Researcher: The target is a bacterial response regulator: MIKRILVIDDDEAIRKVFLLALEGTSFQVDTVSSGEKGIEMVQEQSYDLIYIDLKMPGMNGVDTLKKIRKINPDIPVYIITAYYGEFADQLTKAQADGLNFELMMKPLTMDQIVCLTRGILEGSTLY

The starting nanobody, numbered sequentially rather than by an antibody scheme, is: QVQLQESGGGLVQAGGSLRLSCAASGGTDRILVMAWFRQAPGKAREFAAGIQLLDGATDYEDSVKGRFTISRDNAKNTMYLQMNSLKPEDTAVYYCAARNMWSMKFVTNPSAYDYWGKGTQVTVSS

Structure prediction before any mutation:
């Protein structure tokens, strides 16, 4: 069964880095430029892993996560960001409300993307 | 690059106290979790205490609960480990560690931590 990944990030350079990093893997990678488009993709297709940028024009990453969780409560979600300060209260509230996610700081190297993605999809994210 | 420097180790009598400090520098805005690990002679490095920087949540290894307290001063980028009621079994090199990823469950595997200090020796005499 082919594992499917969705990357939601308004920065084209970031979307390209994910595509290049995972090019040599057996994973199918879809990228979209907004939270709204990401939600549409999740409604139309099953994903095994979702990466979401936190700061995006319009719908931010926390709002995107909330809507995705109404569609599918179990898909692993990693929120990625260069800075979380202005979103700290929203992230803490999402955690307290029981929304499941991981948070990861940019920048990400191609090796980090591959290692993280394989660890999540092919093995334990822990030990 | 993040750099971590421990201080406050030393020799102490059983029942005594020590306070360890870990000063963080160099890109500290990327740190989301800090932790203390310890390595006793001839043993594997093991998790002792951790603190998540998003919400201040803490966790402790069972053998140190109630005796050790982890805390952090965000303004100084410094983490502390207050160690009370020390036992000879607490003798170890204590390492400060940090990671740039936050997880709902505390991660205790050393391989999950991105940055490490050089360690500070704590010796508890009987």
């Amino acid at each position: 069964m082919i594992k499917r990944i969705l990357v939601i990030d308004d920065d084209e350079a970031i979307r390209k880095v994910f595509l290049l990093a995972l090019e040599g893997t057996s994973f199918q990678v879809d990228t979209v430029s907004s939270g709204e488009k990401g939600i549409e993709m999740v409604q139309e297709q099953s994903y095994d892993l979702i990466y979401i940028d936190l700061k995006m024009p319009g719908m931010n990453g926390v709002d995107t996560l909330k809507k995705i969780r109404k569609i599918n409560p179990d898909i692993p979600v990693y929120i990625i960001t260069a800075y979380y300060g202005e979103f700290a209260d929203q992230l803490t509230k999402a955690q307290a409300d029981g929304l499941n996610f991981e948070l990861m700081m940019k920048p990400l190297t191609m090796d980090q993307i591959v290692c993280l993605t394989r660890g999540i999809l092919e093995g334990s994210t822990l030990y | 690059q993040v750099q971590l420097q421990e201080s406050g180790g030393g020799l102490v009598q059983a029942g005594g106290s020590l306070r360890l400090s870990c000063a963080a520098s160099g890109g500290t805005d990327r740190i989301l979790v800090m932790a203390w690990f310890r390595q006793a002679p001839g043993k594997a490095r093991e998790f002792a205490a951790g603190i998540q920087l998003l919400d201040g949540a803490t966790d402790y290894e069972d053998s140190v609960k109630g005796r050790f307290t982890i805390s952090r001063d965000n303004a100084k980028n410094t983490m502390y480990l207050q160690m009370n009621s020390l036992k000879p079994e607490d003798t170890a090199v204590y390492y400060c560690a940090a990671r740039n990823m936050w997880s709902m469950k505390f991660v205790t595997n050393p391989s999950a931590y991105d940055y490490w200090g050089k360690g500070t020796q704590v010796t508890v005499s009987s």

Modeller: All the structures and binding outcomes here are computed predictions, not laboratory measurements.

Researcher: Up, down, or flat: predicted binding after L53F?

Modeller: Up. The starting design has no reliable placement on the target. With phenylalanine replacing leucine in CDR2, the nanobody settles into one, and its Phe53 grazes target Tyr84. So light a touch hardly explains the gain, though the larger ring may help shape the loop. L53F is carried forward.

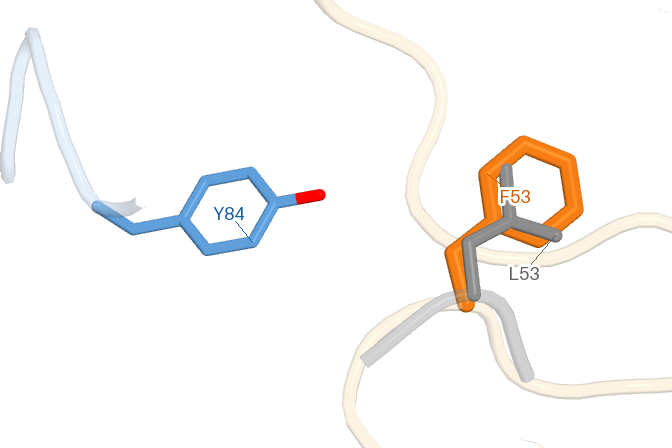
L53F beside target Tyr84, with the old side chain in gray, the new one in orange and the target in blue. Each close-up shows one of several predicted models, with close polar atoms joined by dashes; the text follows the consensus of the predictions, so the two can differ.

Researcher: Before I put V107L, N109Q and S111A on the order sheet as one variant, is it predicted to hurt binding?

Modeller: Yes, predicted binding suffers. In the best design so far, Val107 and Asn109 of CDR3 rest against the target's last residue, Tyr127, and binder Ser111 brushes it. The variant lengthens the first two side chains, removes the third's hydroxyl and can no longer be placed with confidence. The longer side chains may fit poorly around that ring, but no single substitution can be blamed. None is kept.

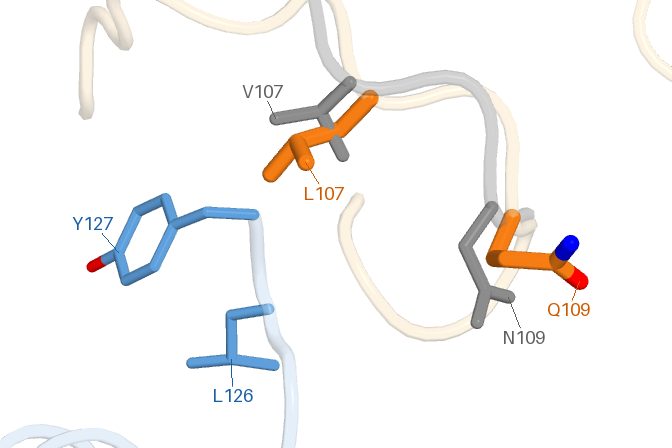
V107L and N109Q with target Leu126 and Tyr127.

Researcher: Explain how W102L changes modelled binding.

Modeller: It erodes it. Trp102 in CDR3 lies against target Gln95, Phe101, Glu102 and Leu103, and its backbone hydrogen-bonds to that of Leu103. With leucine, no dependable pose emerges. I infer that this version of the loop relies on the broad indole surface to stay seated, so the substitution is dropped.

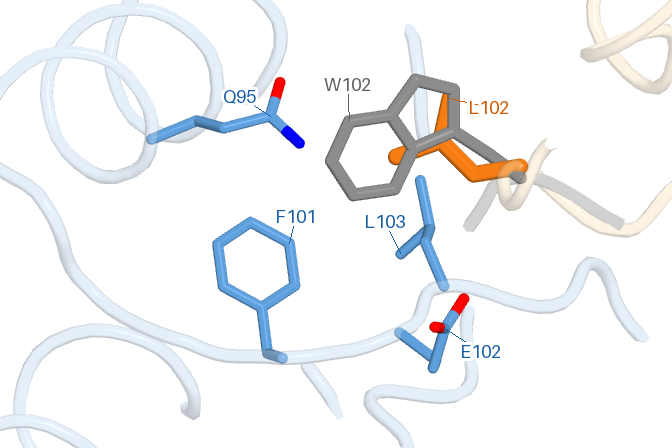
W102L with target Gln95, Phe101, Glu102 and Leu103.

Researcher: Is predicted binding up, down, or flat after N100V?

Modeller: Down. Asn100 in CDR3 makes a main-chain hydrogen bond with the backbone of target Met105, and with valine the nanobody's position becomes uncertain. Valine has the same backbone groups, so that bond alone doesn't explain the loss. Its branched side chain may sit badly among the present neighbours. The best design so far still carries only L53F.

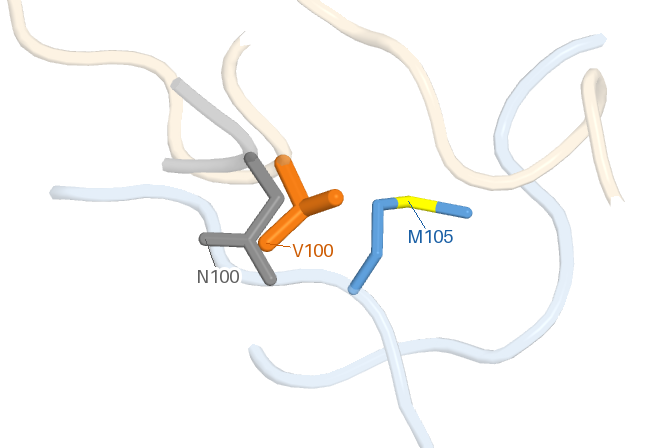
N100V with target Met105.

Researcher: Before I order N100V, M101I and W102L together, should I expect them to hurt binding?

Modeller: No, they are actually predicted to help. In CDR3, Val100 trades the backbone bond to target Met105 for light contact with target Leu103, Met104 and Met105. Binder Ile101 sits against target Tyr78 and Met104 as the methionine did, but meets Glu102 instead of Tyr127. Binder Leu102 gives up the tryptophan's broad packing and keeps the backbone bond to target Leu103.

Elsewhere, binder Arg30 shifts from target Pro107 to Met105, binder Asp55 exchanges a hydrogen bond to target Gln95 for contact with Thr92, and the binder's own Met104 reaches target Gly98. Valine and isoleucine favor an extended backbone, so the three residues may lie well together along the target's strand. Two of these substitutions hurt alone, but M101I is not isolated, so the credit goes to the combination. All three are kept.

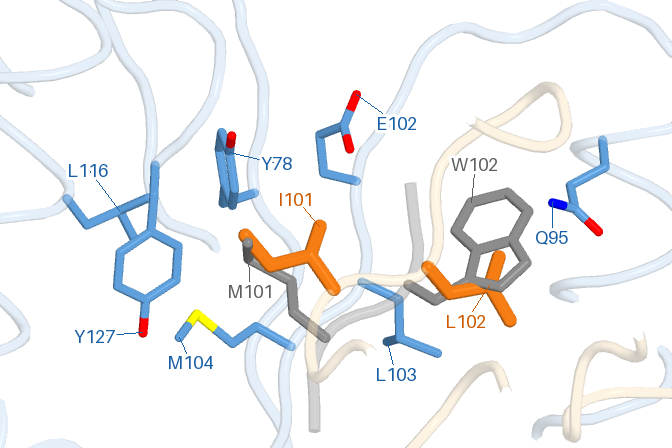
M101I and W102L with target residues including Tyr78, Glu102, Leu103 and Met104.

Researcher: Briefly, what does R99K do to predicted binding?

Modeller: It erodes it severely. Arg99 in CDR3 only skims target Glu102 and Leu126, yet the lysine variant has no trustworthy pose. Both are positively charged, so the flat guanidinium group and its hydrogen bonding may be what matters, perhaps in supporting the loop. Arginine stays.

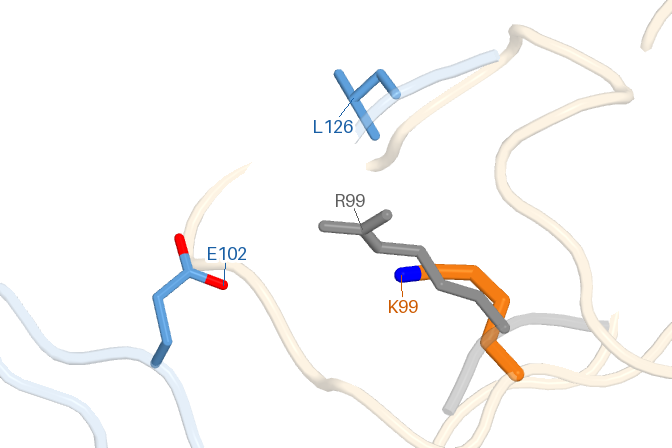
R99K with target Glu102 and Leu126.

Researcher: Up, down, or flat: computed binding after S103Y with S111P?

Modeller: Far down. In CDR3, Ser103 hydrogen-bonds to target Glu102, while Ser111 now has no lasting contact with the target. The variant lacks a settled placement. Tyrosine may be too long to reproduce the serine's bond, and proline may distort the loop, but their effects can't be separated. Both serines stay.

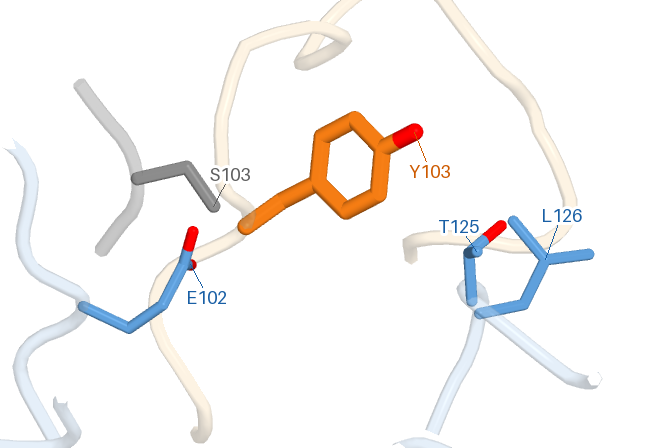
S103Y, laid onto the earlier design's pose, with target Glu102, Thr125 and Leu126.

Researcher: Before M104N and A112E go on the order sheet, does the pair hurt predicted binding?

Modeller: No, it helps. Met104 in the binder's CDR3 leans on target Gly98, Leu99 and Asn100. Asparagine instead hydrogen-bonds to the backbone of target Leu99 and Phe101, and a short amide plausibly suits the main-chain groups available where a loop runs into a strand. Further along CDR3, Ala112 grazes target Leu126, whereas Glu112 has no regular partner. The new bonds are a tempting explanation, though neither substitution is tested alone. Both join the best design so far.

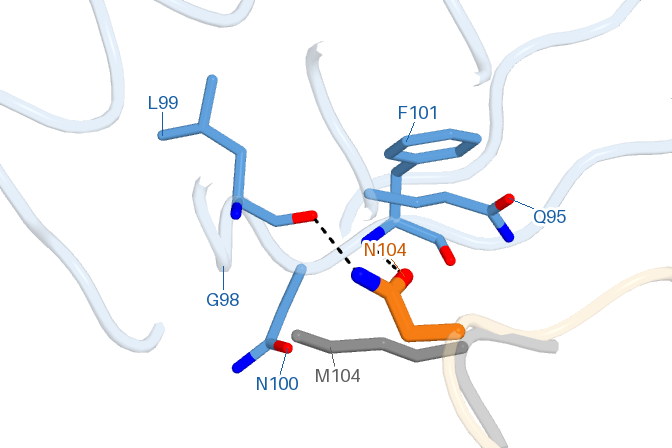
M104N with target Gln95, Gly98, Leu99, Asn100 and Phe101.

Researcher: How do L54Y, I101L and L102I together change modelled binding?

Modeller: They weaken it greatly. Leu54 in CDR2 nestles against target Tyr84 and the helix residues Ala88 and Leu91. In CDR3, Ile101 contacts target Tyr78, Glu102 and Met104, and Leu102 pairs with the backbone of target Leu103. After the substitutions, no convincing pose remains. Tyrosine may be too bulky for that hydrophobic patch, or moving the side-chain branches in CDR3 may upset the pairing. All three are discarded.

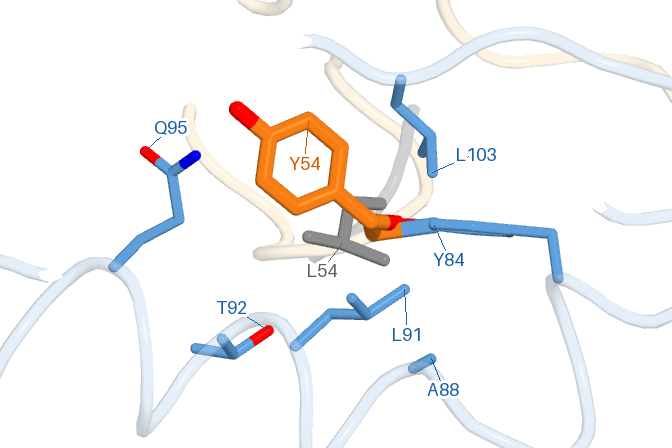
L54Y with target residues including Tyr84, Ala88 and Leu91.

Researcher: Does G56D send predicted binding up, down, or leave it flat?

Modeller: Up. Neither glycine nor aspartate at this CDR2 position makes a persistent contact with the target, so the contacts don't explain it. Aspartate allows fewer backbone conformations and might steady the loop that carries Leu54. G56D is carried forward.

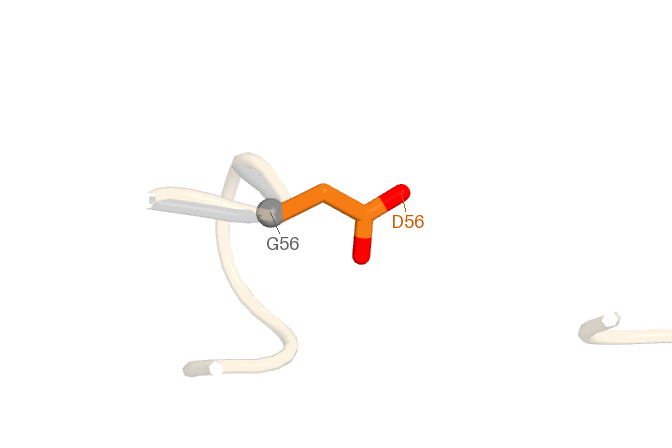
G56D, with no target residue near enough to draw.

Researcher: Before I order L54G, tell me: is it expected to hurt binding?

Modeller: Yes, predicted binding suffers badly. Glycine removes the whole CDR2 side chain that fits against target Tyr84, Ala88 and Leu91, and the nanobody loses its well-defined position. This single substitution suggests that the leucine is a hydrophobic anchor, although glycine's flexibility could add to the damage. Binder Leu54 stays.

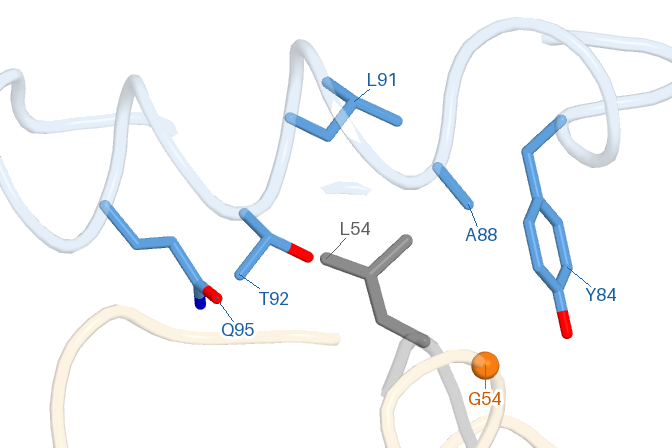
L54G, laid onto the earlier design's pose, with target Tyr84, Ala88, Leu91, Thr92 and Gln95.

Researcher: Sum up how L32A, F53N and S103D together change predicted binding.

Modeller: They erode it sharply. Leu32 in CDR1 bridges target Tyr84 and the strand residues Leu103, Met104 and Met105. Binder Phe53 brushes that same tyrosine, and binder Ser103 hydrogen-bonds to target Glu102. The variant can't be placed reliably. Alanine could leave a hydrophobic gap, asparagine removes an aromatic ring, and aspartate would put a negative charge beside the glutamate. Any of these could contribute, and none is kept.

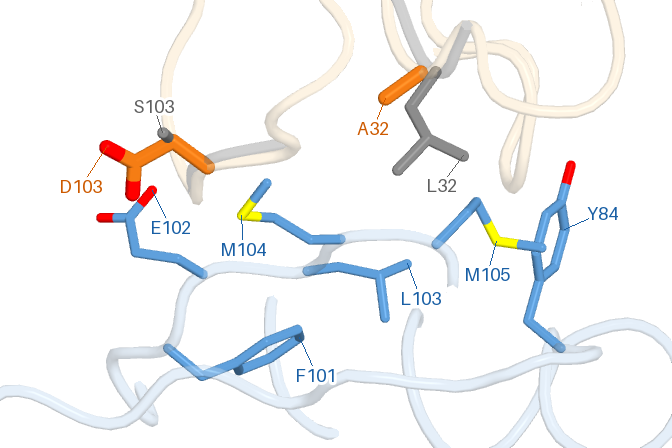
L32A and S103D, laid onto the earlier design's pose, with target Tyr84 and Phe101 through Met105.

Researcher: Up, down, or flat: modelled binding after D29Q?

Modeller: Down, by a lot. Either residue at this CDR1 position just grazes target Met105. The losses appear elsewhere: binder Arg30 no longer rests on that methionine, and binder Gln52 loses its hydrogen bond to target Gln95. The aspartate may act indirectly, perhaps by positioning the neighbouring arginine or balancing its charge. It stays.

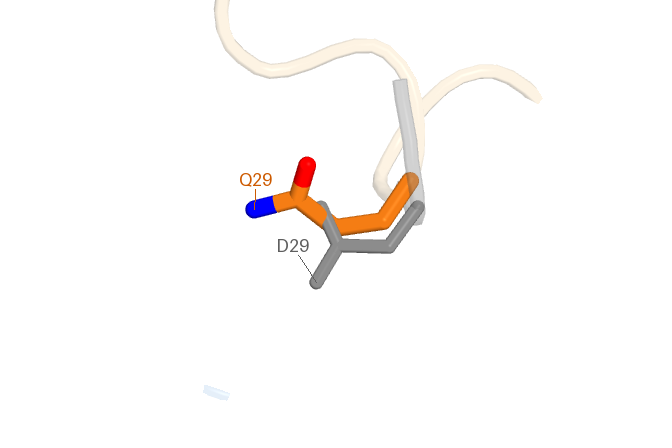
D29Q, with no target residue close enough to show.

Researcher: Before I put D29Q with R30S on the order sheet, is that pair predicted to hurt binding?

Modeller: No, it comes out essentially neutral against the best design so far. Binder Gln29 grazes target Met105 as the aspartate does, and Ser30 only brushes it where arginine packs against it. Since R30S cancels the large penalty of D29Q, I infer that the aspartate matters mainly when arginine is next to it. With no gain, the pair is left out.

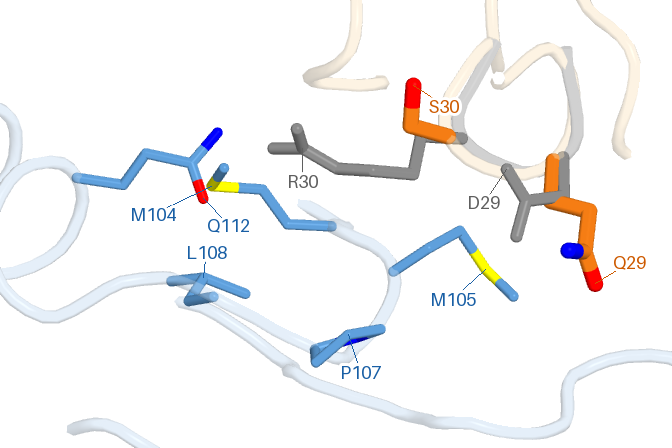
D29Q and R30S with target residues including Met105, Pro107 and Leu108.

Researcher: Explain briefly how A57S changes computed binding.

Modeller: It leaves it about as is. Neither alanine nor serine at this CDR2 position touches the target consistently. A backbone hydrogen bond appears between binder Ser103 and target Gln95, without a clear benefit. The alanine is retained.

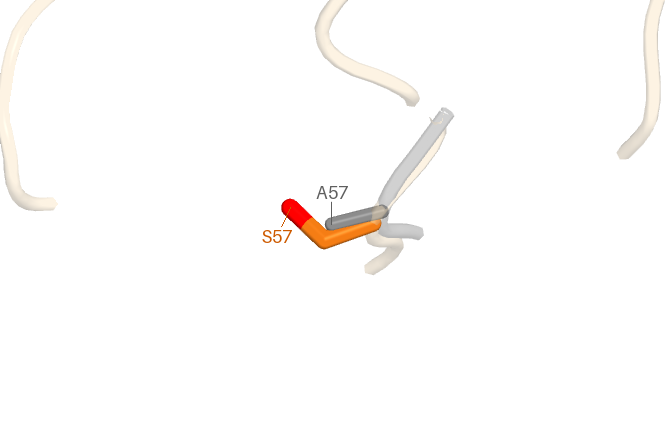
A57S, with no target residue within drawing range.

Researcher: And R30S alone: is predicted binding up, down, or flat?

Modeller: Flat. Shortening this CDR1 side chain reduces its packing against target Met105 to a light touch. Meanwhile, backbone hydrogen bonds appear from binder Phe53 to target Tyr84 and from binder Ser103 to target Gln95. These may compensate, or the arginine's contact may be worth little. The best design so far is unchanged.

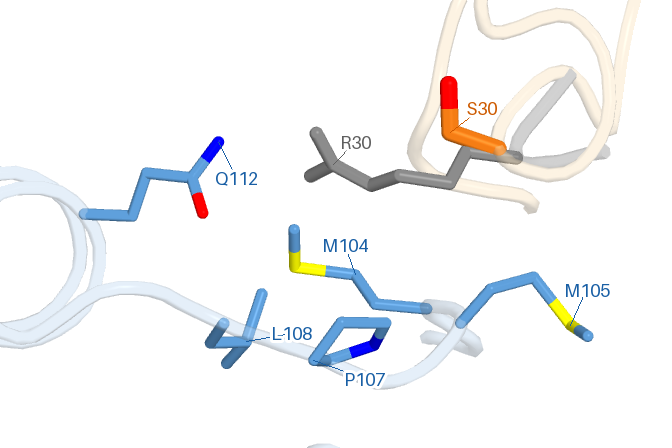
R30S with target Met104, Met105, Pro107, Leu108 and Gln112.

Researcher: Before I order R30K, L102F and S103K in one variant, is it expected to hurt binding?

Modeller: Yes, predicted binding suffers heavily. In CDR1, Lys30 hydrogen-bonds to the backbone of target Pro107, replacing the arginine's contact with Met105. In CDR3, Phe102 keeps the backbone bond to target Leu103 and adds packing against Gln95, Phe101 and Leu103. Binder Lys103 lies against target Glu102 but lacks the serine's hydrogen bond, despite the opposite charges. Target Gln95 gains packing and a backbone hydrogen bond with binder Asn104, while losing its bond to binder Gln52.

The lost polar bonds may outweigh the added contacts, though the cause can't be assigned to one substitution. None is carried forward.

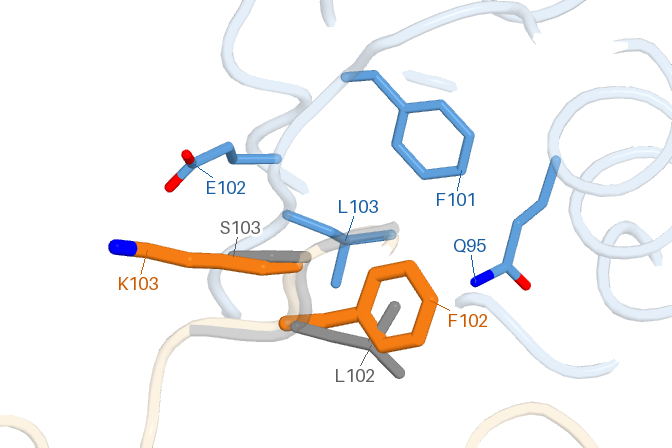
L102F and S103K with target Gln95, Phe101, Glu102 and Leu103.

Researcher: Which design is best overall?

Modeller: The one carrying L53F, G56D, N100V, M101I, W102L, M104N and A112E. It is predicted to bind far better than the starting nanobody, with moderate confidence in the modelled interface. Its sequence is: QVQLQESGGGLVQAGGSLRLSCAASGGTDRILVMAWFRQAPGKAREFAAGIQFLDDATDYEDSVKGRFTISRDNAKNTMYLQMNSLKPEDTAVYYCAARVILSNKFVTNPSEYDYWGKGTQVTVSS

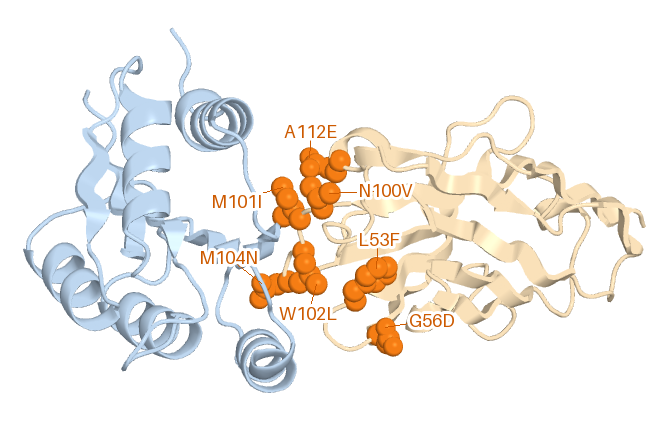
The whole final complex, with the target in pale blue, the binder in pale orange and the side chains that differ from the start as orange spheres.

Researcher: What does this target want from a binder?

Modeller: The predictions favor a CDR3 that runs along the target's strand. Binder Val100, Ile101 and Leu102 work as an aliphatic set, with Ile101 against target Tyr78, Glu102 and Met104, and Leu102 paired with the backbone of target Leu103. Short polar side chains follow: binder Ser103 bonds to target Glu102, and binder Asn104 to the backbone of target Leu99 and Phe101.

They also favor hydrophobic side chains around target Tyr84, with binder Leu32 reaching toward the strand, Leu54 toward the helix and Phe53 nearby. On that helix, target Gln95 hydrogen-bonds with binder Gln52, and target Thr92 meets binder Asp55. Keep binder Asp56 and Arg99 despite their making little or no contact, and keep Asp29 while Arg30 is present. Binder positions 30 and 57 each tolerate serine.

The predictions argue against stripping the side chain from binder position 54. Variants with a bulky or charged residue at binder position 103 also fare badly, though always alongside other substitutions. Finally, avoid judging binder positions 100 to 102 one at a time, because substitutions that lower predicted binding alone can belong to a combination that raises it.